Researcher: The target is an anti-sigma factor antagonist from Pseudonocardiaceae: MRSTDPNTLTSQSTPAAQPRPLDSHGMRIDTERRSGDVVVAHVSGEVDLLSAPELRQWVEQHTSAGNGLVIDLDGVGFLGSAGLSVLAELSEKATNDKLAWAVVATKRVVLRPLEATGLVSQMPVHSDVDEAVKAVADTE

The starting nanobody, numbered sequentially along its chain, is: EVQLVESGGGQVETGGSLRLSCQASGSIRSIDNFAWFRQRPGKEREFVATIFLSVGMTTYGSSVKGRFTISRDNAKSTVYLQMNSLKPEDTAVYYCYAYTVTRDSWGQGTQVTVSS

Modeller: All structures and outcomes here come from comparing computed predictions, not from measurement.

Researcher: What happens with Phe34Ile and Phe52Leu together?

Modeller: They bring a large predicted gain, and this mutant becomes the template. In CDR2, Phe52 lies against the target's Leu84, Ser85, Ala88 and Thr117. The smaller leucine keeps Leu84 and Thr117 and reaches Ser81, while the binder's Asn33 gains a hydrogen bond to the backbone of target Ala116. Position 34, in CDR1, makes no lasting contact either way. Leucine may fit this helical surface better, but neither swap is isolated.

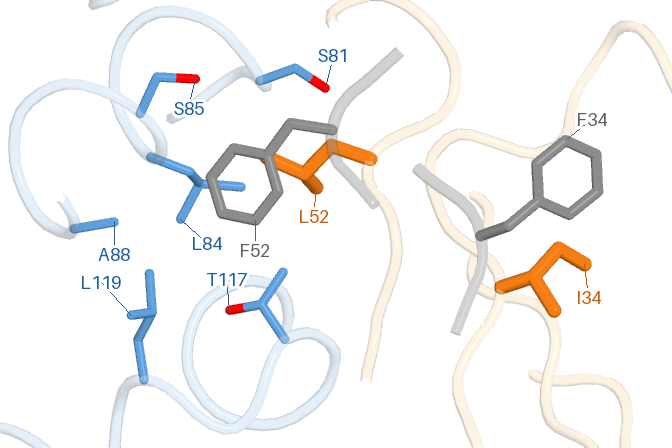
Phe52Leu and Phe34Ile near target Ser81, Leu84 and Thr117, with old side chains gray, new ones orange and target residues blue. Throughout, dashed lines are the polar contacts of just the one model drawn; the text goes by what most predictions agree on, which may be fewer bonds.

Researcher: And Asp32Leu with Gly56Asn?

Modeller: That ranks far worse, so the template stays. Asp32 in CDR1 only grazes the target's Ser81, and leucine has no stable contact. Position 56 in CDR2 has none before or after, so the contacts leave the loss unexplained.

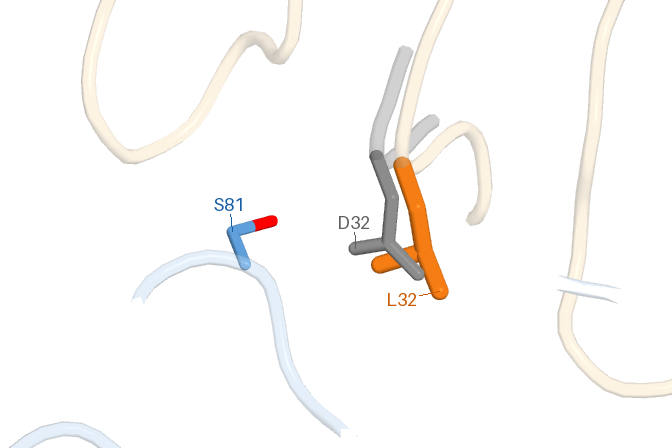
Asp32Leu beside target Ser81.

Researcher: How about Met57Lys with Val101Tyr?

Modeller: The pair is predicted to be very damaging and is dropped. In the template, CDR2's Met57 rests on the target's Ser85 and Ala88, and CDR3's Val101 hydrogen-bonds through its backbone to target Arg112. The mutant has no reliable docking position, so I can't apportion blame.

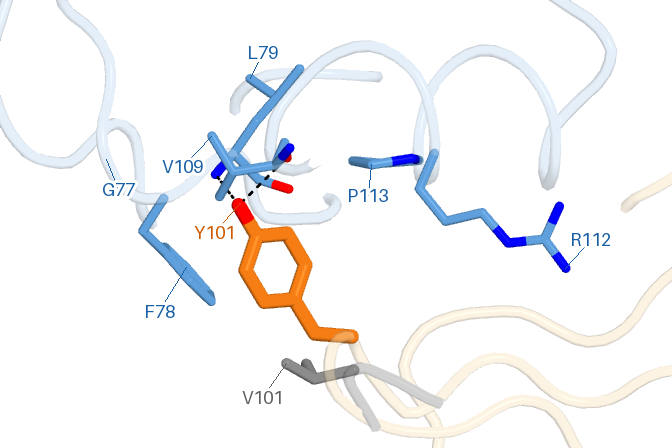
Val101Tyr with target Phe78, Leu79, Arg112 and Pro113.

Researcher: What does Asp32Leu do alone?

Modeller: It is computed to be strongly unfavorable, leaving the template unchanged. Like aspartate, leucine merely brushes the target's Ser81, and the binder's Thr100 loses its backbone hydrogen bond to target Arg112. The greasy side chain apparently finds little to bury itself against here.

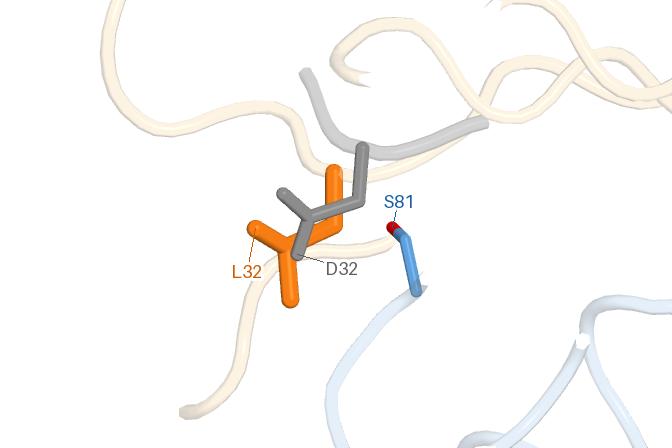
The single swap Asp32Leu near target Ser81.

Researcher: Suppose Asp32Leu comes with Thr100Ser and Val101Tyr?

Modeller: This mutant ranks better and is the new template. Leu32 now settles against the target's Ser81 and Leu84. Tyr101 covers target Phe78 and Pro113 and hydrogen-bonds to the Leu79 backbone. Positions 100 and 101 give up their backbone bonds to target Arg112, leaving Ser100 without a regular partner, but the binder's Tyr97 now bonds to that arginine. The binder's Ser54 also gains a hydrogen bond to target Ser81. Since leucine alone is a loss, the swaps seem to depend on each other.

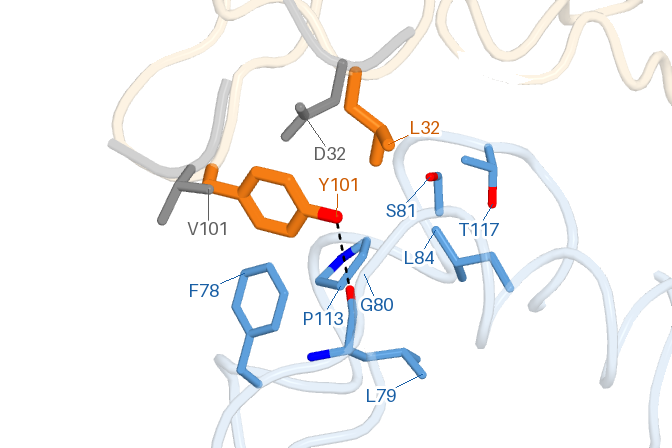
Val101Tyr and Asp32Leu among target Phe78, Leu79, Ser81, Leu84 and Pro113.

Researcher: What about Thr50Val and Tyr101Met?

Modeller: A large predicted loss, so neither is kept. Thr50 in CDR2 sits against the target's Thr117, and Tyr101 holds the Phe78 patch. Both lose a hydroxyl, and 101 also loses its ring. Either change could matter, as the mutant cannot be placed with confidence.

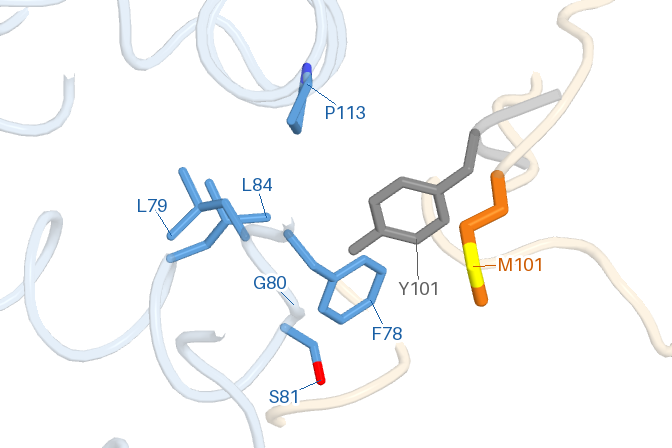
Tyr101Met laid onto the template's pose, near target Phe78, Leu79 and Pro113.

Researcher: And Leu32Ala with Tyr101Glu?

Modeller: They rank much worse and are discarded, again with no trustworthy binding arrangement. Alanine is probably too short to replace leucine against the target's Leu84, and glutamate would bring charge to the nonpolar Phe78 and Pro113. Their separate effects are unknown.

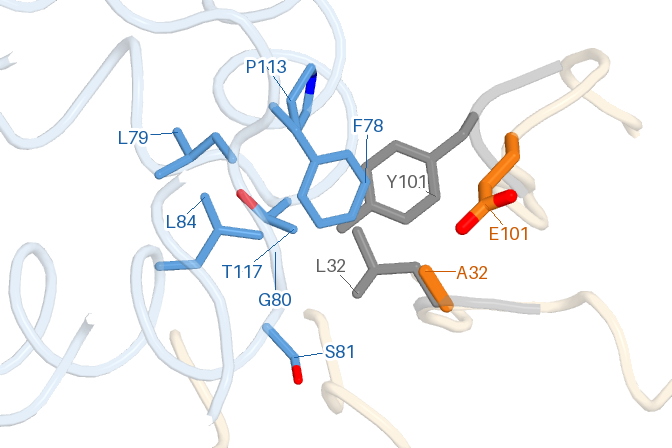
Tyr101Glu and Leu32Ala laid onto the template's pose, near target Phe78, Leu84 and Pro113.

Researcher: How does Met57Lys fare by itself?

Modeller: It is predicted to be highly damaging, and the template keeps methionine. The contacts with target Ser85 and Ala88 vanish, and lysine finds no consistent partner. The binder shifts, and its Tyr97 loses the hydrogen bond to target Arg112. In this setting, the charge seems to offer nothing in return for the lost packing.

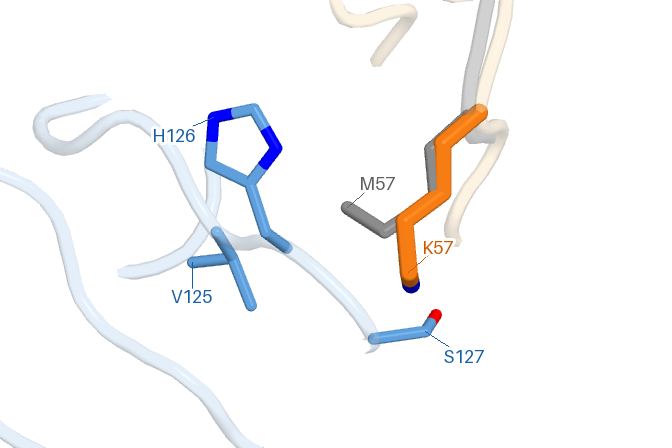
Met57Lys, with the old binder laid onto the new pose, near target Val125, His126 and Ser127.

Researcher: What comes of Asn33Ile?

Modeller: It ranks far worse, so Asn33 stays in CDR1. Asparagine touches the target's Thr117 and hydrogen-bonds to the Ala116 backbone. Isoleucine contacts both, plus Pro113, but its side chain cannot make that bond. The binder's Thr50 picks one up instead, yet its Tyr60 loses a backbone bond to target Gln122, and its Leu32 and Tyr99 each lose a contact. A polar anchor appears to position the binder better than extra nonpolar surface does.

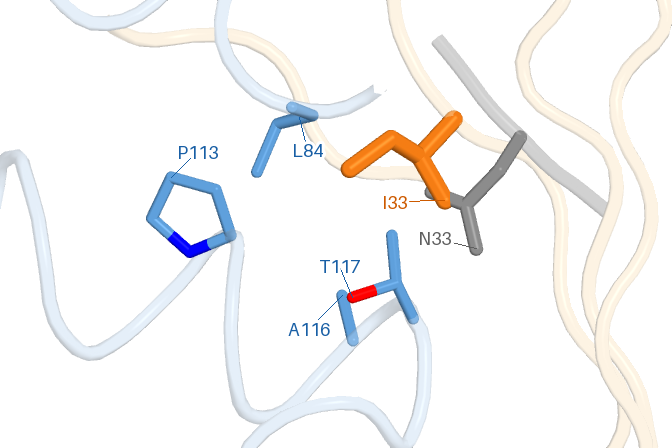
Asn33Ile against target Pro113, Ala116 and Thr117.

Researcher: Take Leu52Thr, Thr59Leu and Tyr99Met together.

Modeller: The trio is computed to be very unfavorable and is set aside. Thr52 retains the target's Ser81 but loses Leu84 and Thr117. In CDR2, Leu59 trades threonine's hydrogen bond to the Thr117 backbone for packing against target Thr117 and Leu119. Met99 in CDR3 keeps tyrosine's partners, target Arg112, Pro113 and Ala116, though the binder's Tyr97 loses its bond to Arg112. No single swap can be blamed.

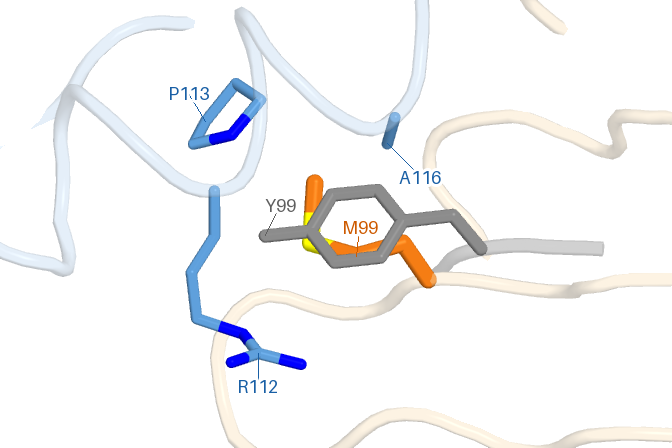
Tyr99Met against target Arg112, Pro113 and Ala116.

Researcher: And Tyr101Phe?

Modeller: The predicted loss is large, and tyrosine remains. Phenylalanine still touches the target's Phe78 and Pro113, and rests on Leu79, but the hydrogen bond to the Leu79 backbone is gone. Only the hydroxyl differs, which suggests that this bond matters greatly.

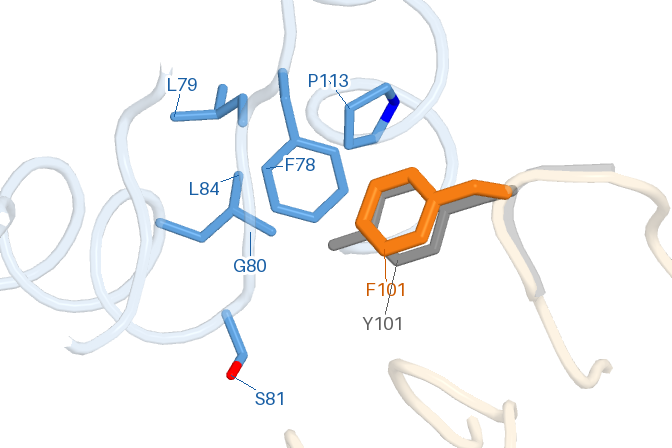
Tyr101Phe beside target Phe78, Leu79 and Pro113.

Researcher: What about Leu32Asp with Met57Phe?

Modeller: That ranks much worse, and the template stands. Phe57 adds the target's Glu89 to Ser85 and Ala88, and the binder's Lys65 gains a salt bridge to target Glu92. However, Asp32 loses target Leu84 and hardly reaches Ser81. The binder's Ser54 and Tyr101 also lose their hydrogen bonds. Those losses plausibly outweigh the additions.

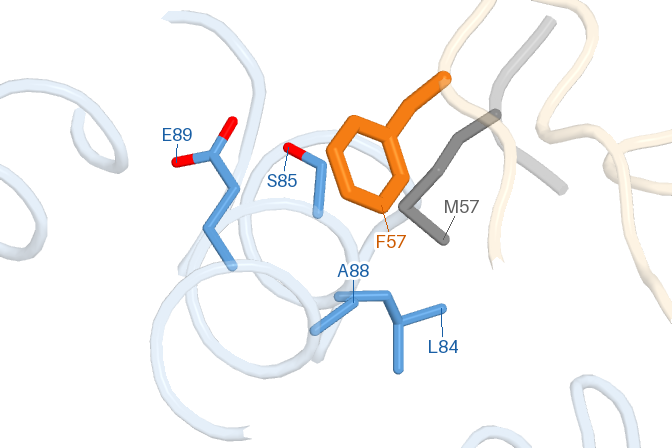
Met57Phe near target Ser85, Ala88 and Glu89.

Researcher: How does Ser54Glu do?

Modeller: It is predicted to be advantageous and joins the template. This CDR2 position hydrogen-bonds to the target's Ser81 with either residue, while the binder's Leu52 loses contact with target Leu84. A carboxylate may be the better acceptor, but the contacts alone don't account for the gain.

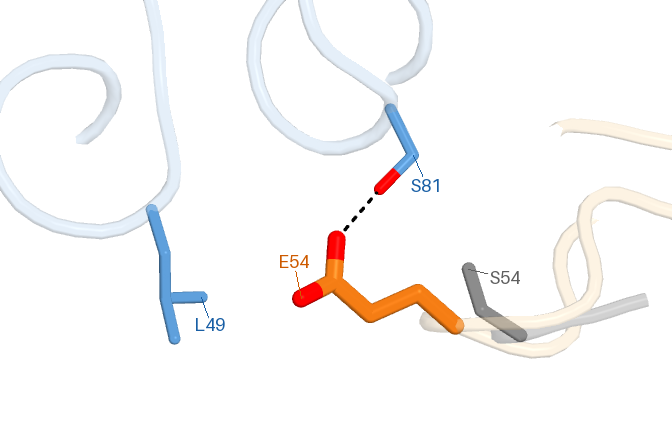
Ser54Glu near target Leu49 and Ser81.

Researcher: And Met57Lys with Arg103Trp?

Modeller: A predicted gain, and both are carried forward. Lys57 gives up the target's Ala88, keeps Ser85 and forms a salt bridge with Glu92. The binder's Leu52 gains target Leu84 and Ser85. Position 103 in CDR3 has no persistent contact with either side chain. The salt bridge may help, but lysine alone is a loss on the earlier template, so Glu54 or Trp103 may be needed.

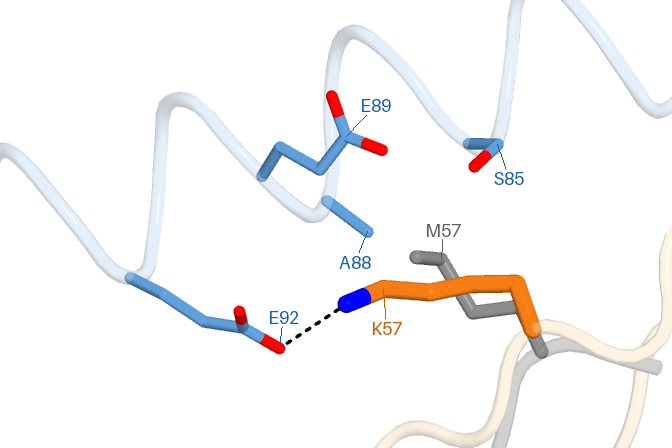
Met57Lys with target Ser85, Ala88, Glu89 and Glu92.

Researcher: What does Leu32Asp do on this template?

Modeller: It ranks worse, so leucine stays. Aspartate loses the target's Leu84 and only skims Ser81, and the binder's Glu54 loses its bond to Ser81. Leucine appears useful once its surroundings let it pack.

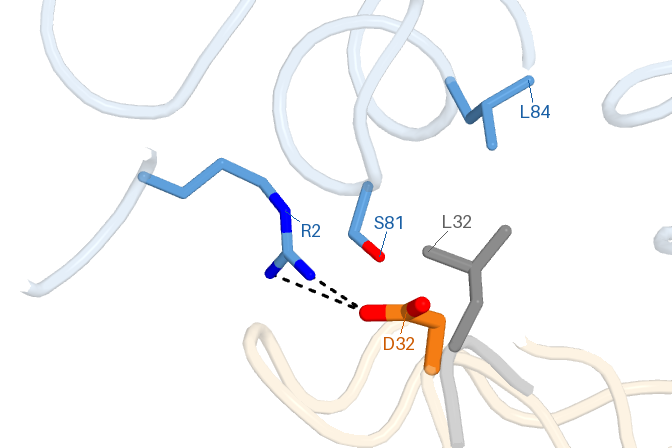
Leu32Asp near target Ser81 and Leu84.

Researcher: Which design is best overall?

Modeller: The one carrying Asp32Leu, Phe34Ile, Phe52Leu, Ser54Glu, Met57Lys, Thr100Ser, Val101Tyr and Arg103Trp. It ranks far better than the start, with a confidently predicted interface: EVQLVESGGGQVETGGSLRLSCQASGSIRSILNIAWFRQRPGKEREFVATILLEVGKTTYGSSVKGRFTISRDNAKSTVYLQMNSLKPEDTAVYYCYAYSYTWDSWGQGTQVTVSS

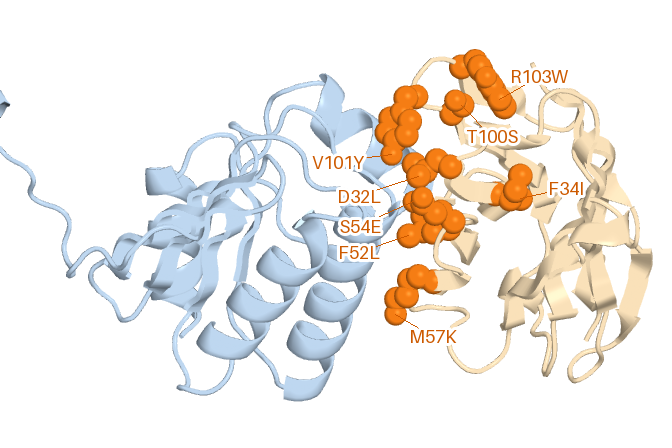
The final complex, target pale blue and binder pale orange, with side chains that differ from the start as orange spheres.

Researcher: So what does this target want from a binder?

Modeller: The predictions favor nonpolar packing pinned by hydrogen bonds to the target's backbone. The clearest cases are tyrosine at binder position 101, covering Phe78 and Pro113 while bonding to Leu79, and asparagine at 33, bonding to Ala116. Around the target's Ser81 and Leu84, they favor leucines at 32 and 52 and glutamate at 54. The binder's Tyr97, Tyr99 and Asp104 surround target Arg112, and its Phe47 and Thr50 cover Thr117, though none of these is tested alone.

They argue against trading the polar anchors at 33 and 101 for purely hydrophobic side chains. Leucine at 32 and lysine at 57 are favored only in the right company, where the leucine reaches the target's Leu84 and the lysine reaches its Glu92.